The starting design is an 80-residue helical minibinder that lays its first and third helices against a type II toxin-antitoxin system RelE/ParE family toxin from Bacteroidota.

Target: MKREIRLSKRAMQKLDSLLVYLEEEWSTKVKYEFVQKLDKSLKQIQKLPDSFPESEKIRGLRKCVVTKQTTVFYRYSEATIDVVTIFDNRKNPKSLKKETKE

Starting binder: LEELRREADANVTTAYIYLGFLGPDAEPYERTAKELEAEYDAITNSNLSDEEKRRRYRALIRKLVTFLDILEAAIYKKNQ

Predicted complex (target, then binder):
Amino acid sequence: MKREIRLSKRAMQKLDSLLVYLEEEWSTKVKYEFVQKLDKSLKQIQKLPDSFPESEKIRGLRKCVVTKQTTVFYRYSEATIDVVTIFDNRKNPKSLKKETKE
Amino acid sequence: LEELRREADANVTTAYIYLGFLGPDAEPYERTAKELEAEYDAITNSNLSDEEKRRRYRALIRKLVTFLDILEAAIYKKNQ
Repeated sequence: MKREIRLSKRAMQKLDSLLVYLEEEWSTKVKYEFVQKLDKSLKQIQKLPDSFPESEKIRGLRKCVVTKQTTVFYRYSEATIDVVTIFDNRKNPKSLKKETKE
Repeated sequence: LEELRREADANVTTAYIYLGFLGPDAEPYERTAKELEAEYDAITNSNLSDEEKRRRYRALIRKLVTFLDILEAAIYKKNQ
């Protein structure tokens, strides 16, 4: 049986912002390469959700490093993969106030 | 109701993920994170009506979004 992947509202917002960032600041090619890596990672999580490291501090939370910069944080049950958030360690492309700082 | 609970839960969890990224710099934010988590638990474990729980979850989510924005700004400042 295949677990359903569910993204939290925040995870969806972070993903959308990251894709816009990659296309605008890098290229459509870089965006597609990331999407391919993300898809591969989500399929791996879906098949073997317990194969990725569990957080030391947050019970039940696992993380999957998609790229050097991007990590997916999730929990899972028998029926679902619940993506809590997606974090990119470079910049906050959507809500960052970088223009006000320089 | 369950959708609001999940959103609040995801945001509380995200707050703690962000505190982990801040490391020692998380100290000024730790009390607020604990208070917001306690508010989430109080709503979730209460015998309040579904309507009242929805109202309280919405209010909590607004606080969480503001707090998460503050934490994100701190994370990016640290990583500059």

Every structure here is predicted, and each gain or loss reflects how a model rates that variant's interface, with nothing measured at the bench.

Helix 1 supplies most of the contact. Its T13, Y16, I17, Y18 and F21 cover a hydrophobic patch made of target I58, L61, F73, V84 and F87, while binder E7 rests against target K9. From helix 3, Y76 reaches the target loop running from D88 to K91. The target's R10 is surrounded by residues from both helices: T14, Y18, L68 and E72. Each mutant is built on the template, meaning the best design so far, and is judged against it.

## Y76H

Binder Y76 hydrogen-bonds to the backbone of target D88 and K91 and lies against R90 and K91. With histidine in its place, the modelled interface deteriorates sharply. The binder shifts, and H76 ends up touching and hydrogen-bonding to target D16 instead. The smaller, more polar ring probably cannot hold helix 3 against the loop.

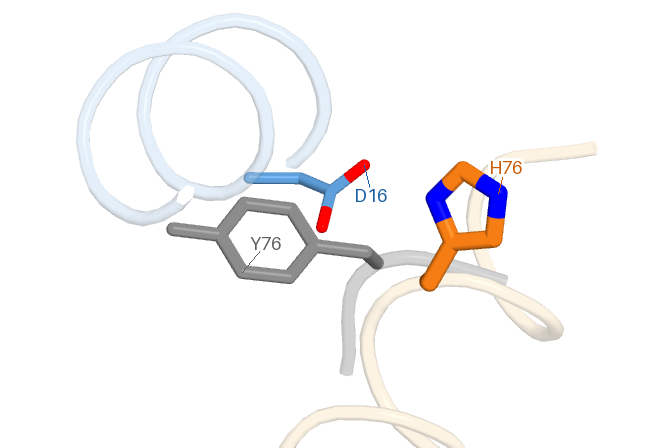
Y76H near target D16, with the old binder laid onto the new pose, the old side chain in gray, the new in orange and the target in blue. Each close-up shows one of several predicted models, with close polar atoms joined by dashes; the description keeps to bonds found in a majority of the models.

## I75F

Next door on helix 3, I75 only grazes target F87. Phenylalanine leaves the modelled interface essentially unchanged. The new ring does settle against F87, but the extra contact brings no evident benefit, and the template keeps isoleucine.

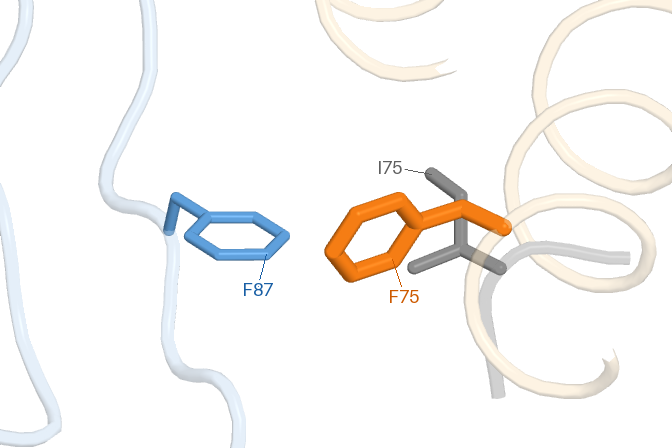
I75F beside target F87.

## A10Y

Binder A10, on helix 1, makes glancing contact with target S8 and V84. The modelled interface deteriorates when it becomes tyrosine. Y10 lies against target S8, D82 and V84 and hydrogen-bonds to D82, so I suspect that accommodating a large side chain with a polar tip costs more than these contacts return.

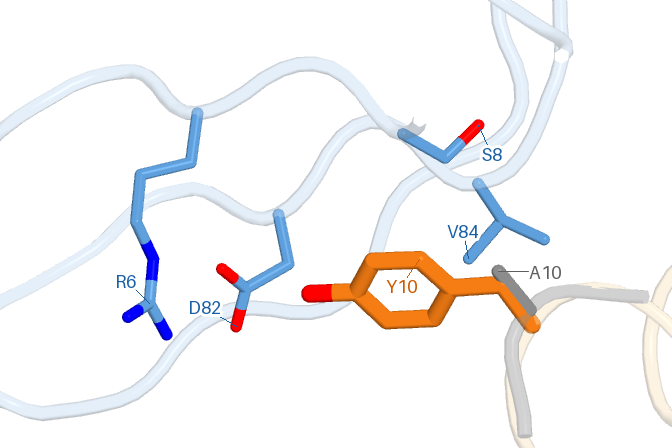
A10Y among target R6, S8, D82 and V84.

## T13E

Binder T13 nestles against target L61 and V84 and hydrogen-bonds to R75. Changing it to glutamate makes the modelled interface deteriorate severely. The binder can no longer be placed with confidence, so there are no new contacts to read. Despite the nearby arginine, a long, charged side chain is probably a poor match for this partly hydrophobic spot.

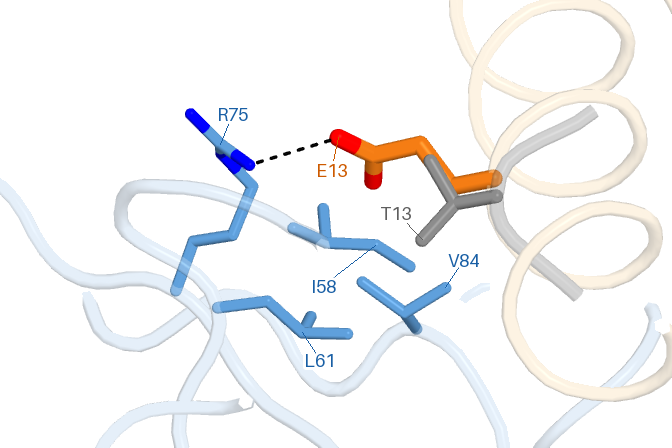
T13E with target I58, L61, R75 and V84.

## E72Y

On helix 3, E72 forms salt bridges with target R10 and K14. Put tyrosine there and the modelled interface deteriorates badly, leaving no reliable docking arrangement. The likely cause is the loss of a negative charge facing a basic surface, though the ring's bulk may contribute.

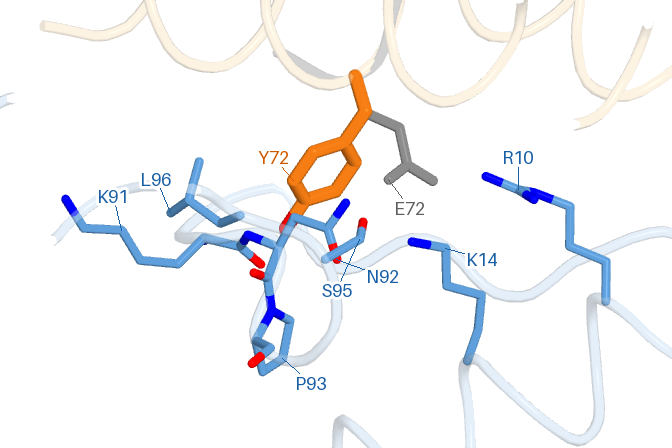
E72Y laid onto the earlier design's pose, with target R10, K14, K91 and nearby residues.

## N11D

Binder N11, on helix 1, just brushes target R10. With aspartate, the modelled interface improves. D11 forms a salt bridge with R10, and since aspartate is nearly the same shape as asparagine, it plausibly adds charge attraction without needing more room. This mutant becomes the template.

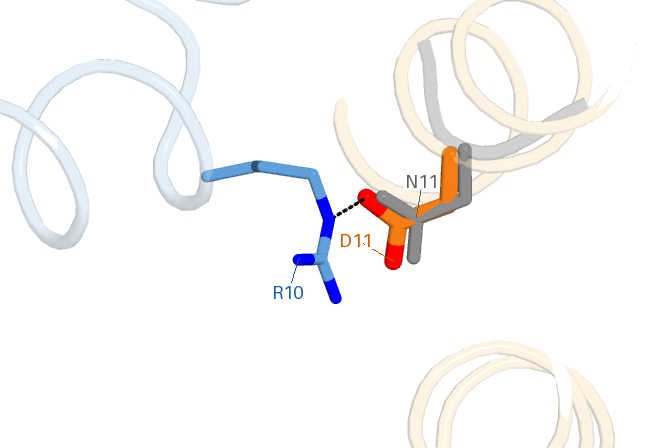
N11D next to target R10.

## F21M

Further along helix 1, F21 sits against the aromatic rings of target F73 and F87. The modelled interface improves on changing it to methionine. M21 has the same partners, so the contacts alone do not explain the gain; a flexible hydrophobic chain may simply fit the rings better than a rigid one. The template now carries N11D+F21M.

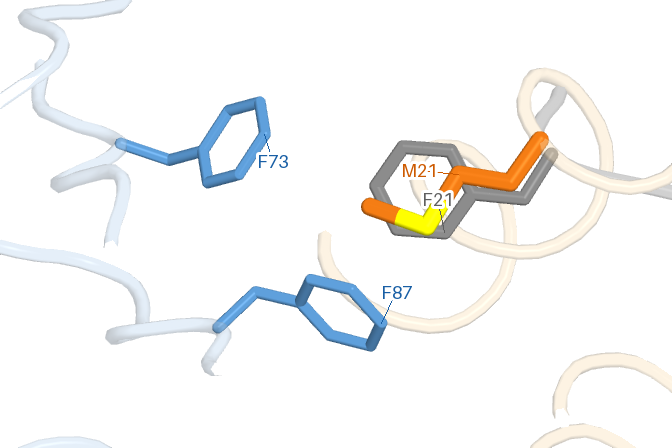
F21M against target F73 and F87.

## D11P

This change puts proline in place of binder D11, which is salt-bridged to target R10. The modelled interface deteriorates steeply. P11 makes no consistent contact with the target, although in this model R10 picks up a hydrogen bond from binder Y18 and a salt bridge from E72. Proline removes the charge and, lacking a backbone NH, probably disturbs helix 1 as well.

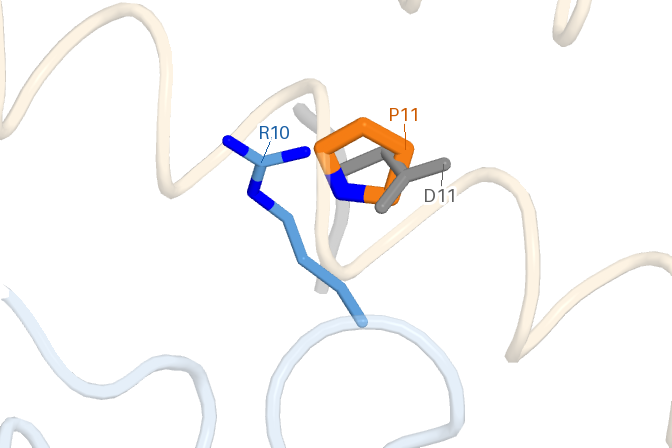
D11P near target R10.

## V65A

V65, on helix 3, lies at the very edge of target R10's reach. Trimming it to alanine makes little difference to the modelled interface. A65 is just as marginal a contact, which suggests that this side chain bears little load. Valine stays in the template.

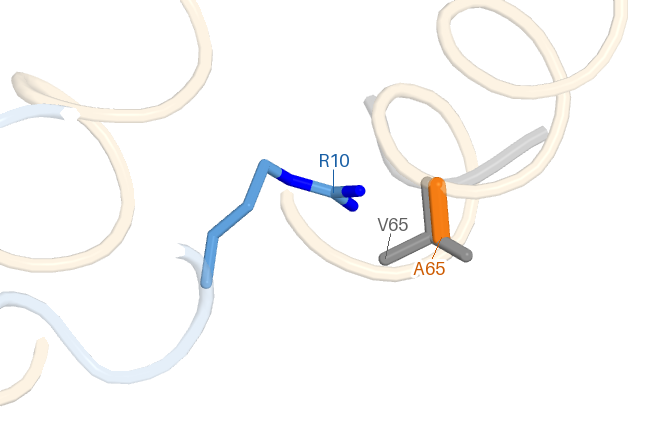
V65A with target R10.

## T13R

Here arginine replaces binder T13, the residue that touches target L61 and V84 and hydrogen-bonds to R75. The result is a large deterioration of the modelled interface. R13 gives up those interactions and presses against R75, positive charge beside positive charge. Since glutamate also fares badly, repulsion is unlikely to be the whole story: the site seems to suit a small, neutral residue.

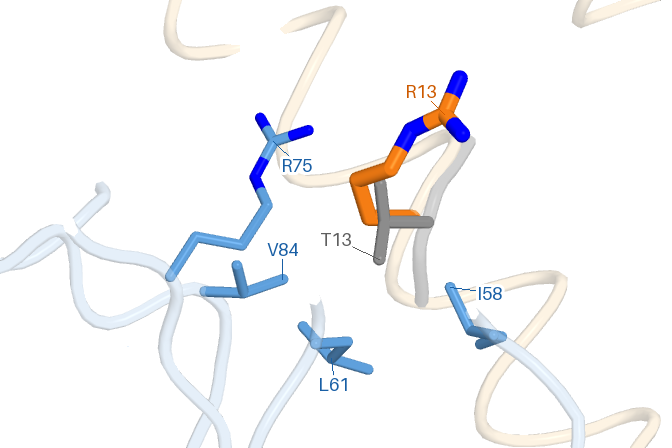
T13R among target I58, L61, R75 and V84.

## T14D

Binder T14 rests on target R10 and T85. When it becomes aspartate, the modelled interface deteriorates greatly. Locally things look fine, with D14 salt-bridged to R10 and hydrogen-bonded to T85. But the surrounding network rearranges: binder D69 and E72 also pair with R10, while the bridges from binder D11 to R10 and from E7 to target K9 disappear. The new acid may compete with better-placed pairings, and is probably costly to shield from water.

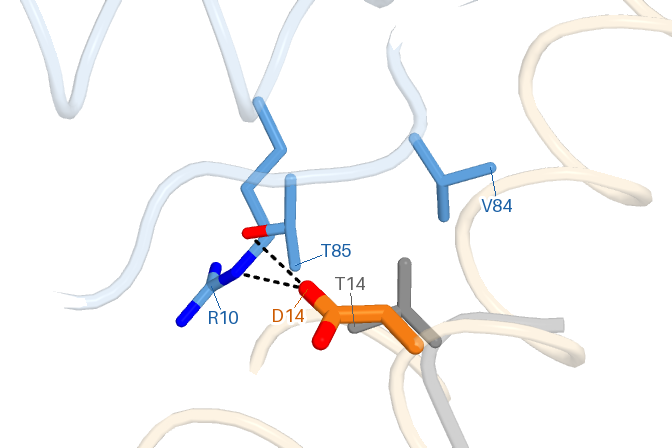
T14D with target R10, V84 and T85.

## A10V

Valine enlarges binder A10, which scarcely reaches target S8 and V84. The modelled interface holds about steady. V10 makes fuller contact with both, and binder Y76 gains a contact with target N92. There appears to be room for a modest nonpolar group but no reward for it, so alanine remains.

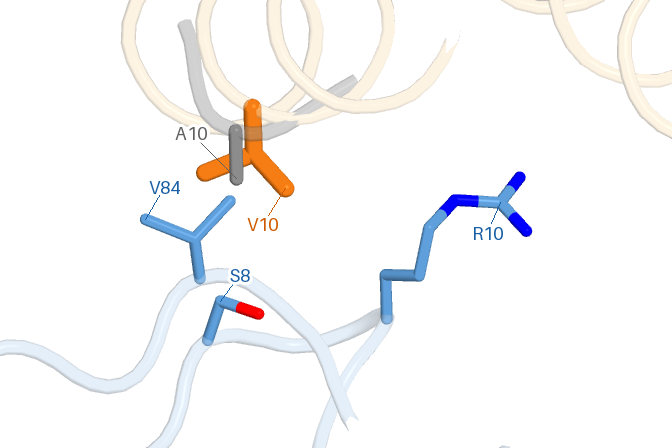
A10V with target S8, R10 and V84.

## R6M

The binder's R6 sits close to a target arginine that also happens to be R6. Swapping the binder residue for methionine leaves the modelled interface much as it was. The like-charge pairing is gone, and M6 finds no lasting partner. Perhaps water screens the arginines well enough that there is little repulsion to relieve. The change is not kept.

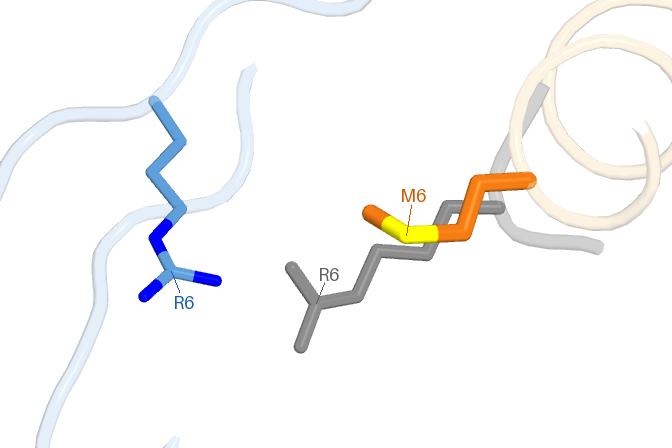
Binder change R6M opposite the target's own R6.

## L68Y

From helix 3, L68 leans on target R10. With tyrosine at this position, the modelled interface deteriorates. Y68 still lies against R10 and adds a hydrogen bond to it, but binder T14 loses its contact with that arginine. My reading is that leucine's shape helps seat R10 among its other partners, and the ring unsettles it.

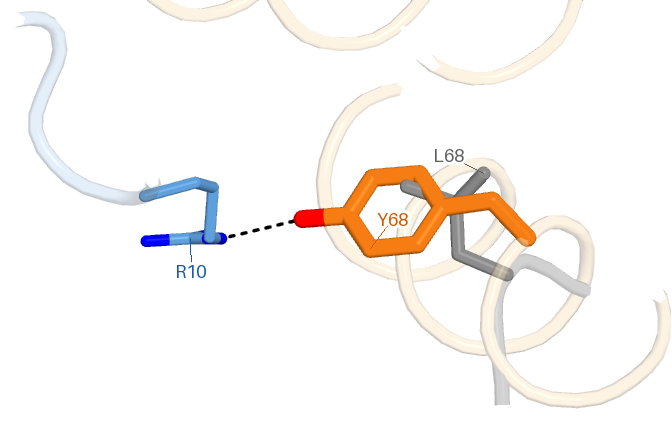
L68Y beside target R10.

## Y76F

In the current template, binder Y76 lies against target F87, N89 and K91 and hydrogen-bonds to the backbone of D88. Removing its hydroxyl to give phenylalanine has no appreciable effect on the modelled interface. F76 loses the hydrogen bond, keeps the other contacts and adds target N92, so the ring seems to matter more than the hydroxyl. The template retains tyrosine.

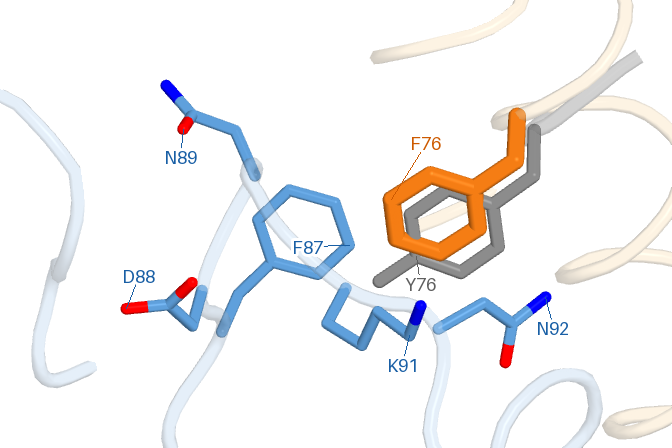
Y76F with target F87, D88, N89, K91 and N92.

## L68M

Methionine takes the place of binder L68, which supports target R10. The modelled interface deteriorates. M68 still touches R10, but the arginine trades its salt bridge with binder D11 for one with E72. As with tyrosine, a differently shaped neighbour seems to alter how R10 meets helix 1.

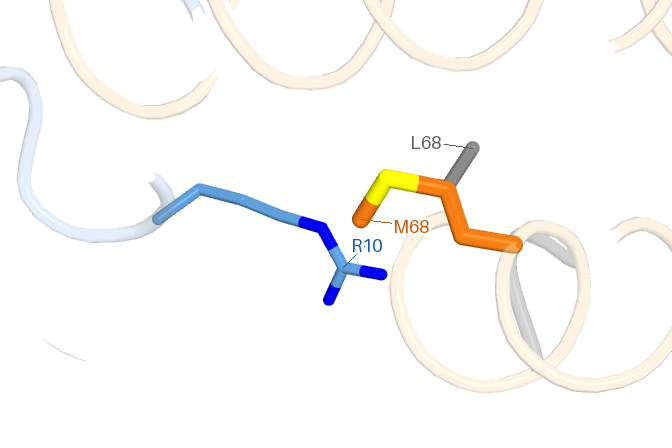
L68M alongside target R10.

## A10T

Binder A10, in light contact with target S8 and V84, now becomes threonine. The modelled interface deteriorates heavily. T10 rests on S8 alone. Binder D11 and T14 let go of target R10, which pairs with D69 and E72 on helix 3, and binder E7 no longer lies against target K9. Valine is about the same size and is tolerated, so the hydroxyl is the likely culprit.

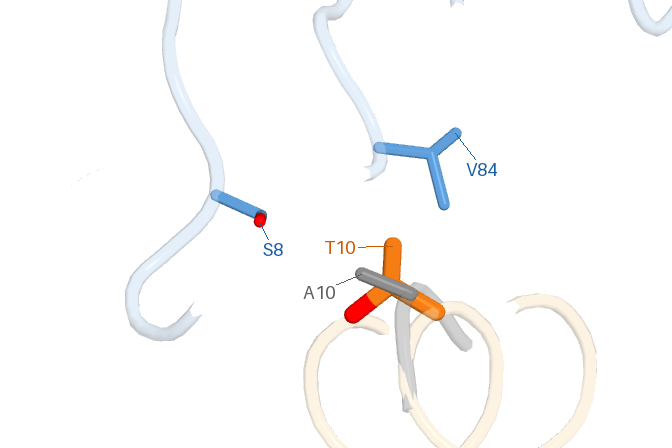
A10T near target S8 and V84.

## Y76L

Leucine replaces binder Y76, whose partners are target F87, N89, K91 and the D88 backbone. In this mutant the modelled interface deteriorates. L76 reaches only target N92. Taken with histidine and phenylalanine, this suggests that the loop prefers a broad, largely nonpolar aromatic ring, and that hydrophobicity alone is not enough.

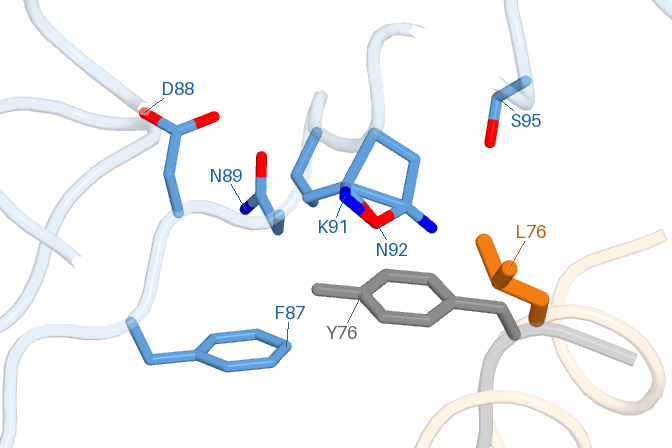
Y76L with target F87, D88, N89, K91, N92 and S95.

## A10D

This change puts aspartate at binder A10, on the fringe of target S8 and V84. The modelled interface deteriorates here, with D10 touching only S8. Target R10 again leaves binder D11 and T14 for D69 and E72. Tyrosine, threonine and aspartate all bring polar groups to a site beside target V84, which may be their shared problem, though the contacts do not clearly show why threonine costs most.

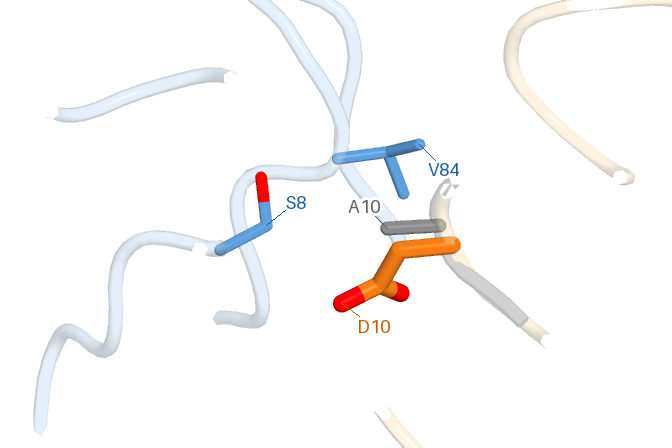
A10D beside target S8 and V84.

## The best design

The best design is N11D+F21M. Its modelled interface is greatly improved over the starting design's and is predicted with confidence.

Final binder: LEELRREADADVTTAYIYLGMLGPDAEPYERTAKELEAEYDAITNSNLSDEEKRRRYRALIRKLVTFLDILEAAIYKKNQ

Both changes lie on helix 1, where D11 pairs with target R10 and M21 lies on F73 and F87. The final model also has salt bridges from binder E7 to target K9, from binder D9 to target R75, and from binder E72 to target K14 and K91.

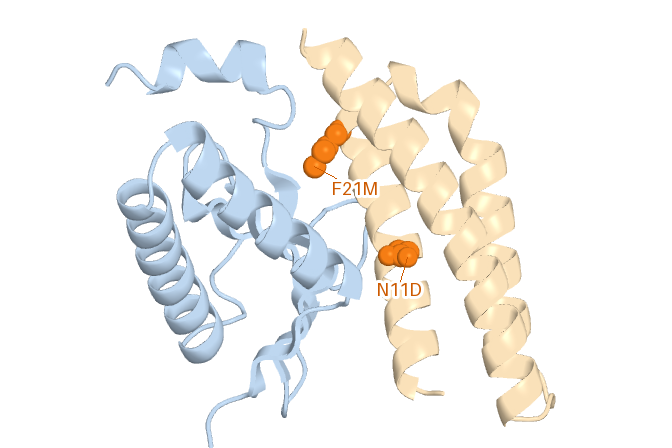
The whole final complex, with the target pale blue, the binder pale orange and the side chains changed by N11D+F21M as orange spheres.

## What this target wants

The predictions favor a binder that covers the target's hydrophobic patch and offers acids to the basic residues around it. On the binder, that means Y16, I17 and Y18 over the patch, a flexible hydrophobic methionine at 21, and a six-membered aromatic ring, tyrosine or phenylalanine, at 76. Aspartate at 11 and glutamate at 72 supply charge where it is favored. Small, neutral threonines are preferred at 13 and 14, leucine at 68, and a small nonpolar residue, alanine or valine, at 10. The changes tried at binder positions 6, 65 and 75 make little predicted difference.

The models argue against charge at binder position 13, an acid at 14, polar groups at 10, proline at 11, tyrosine at 72, and histidine or leucine at 76. They also caution against judging a change by its own new contacts. Several mutants gain a hydrogen bond or salt bridge while the modelled interface deteriorates, and every change that pulls target R10 away from binder D11 or T14 is disfavored.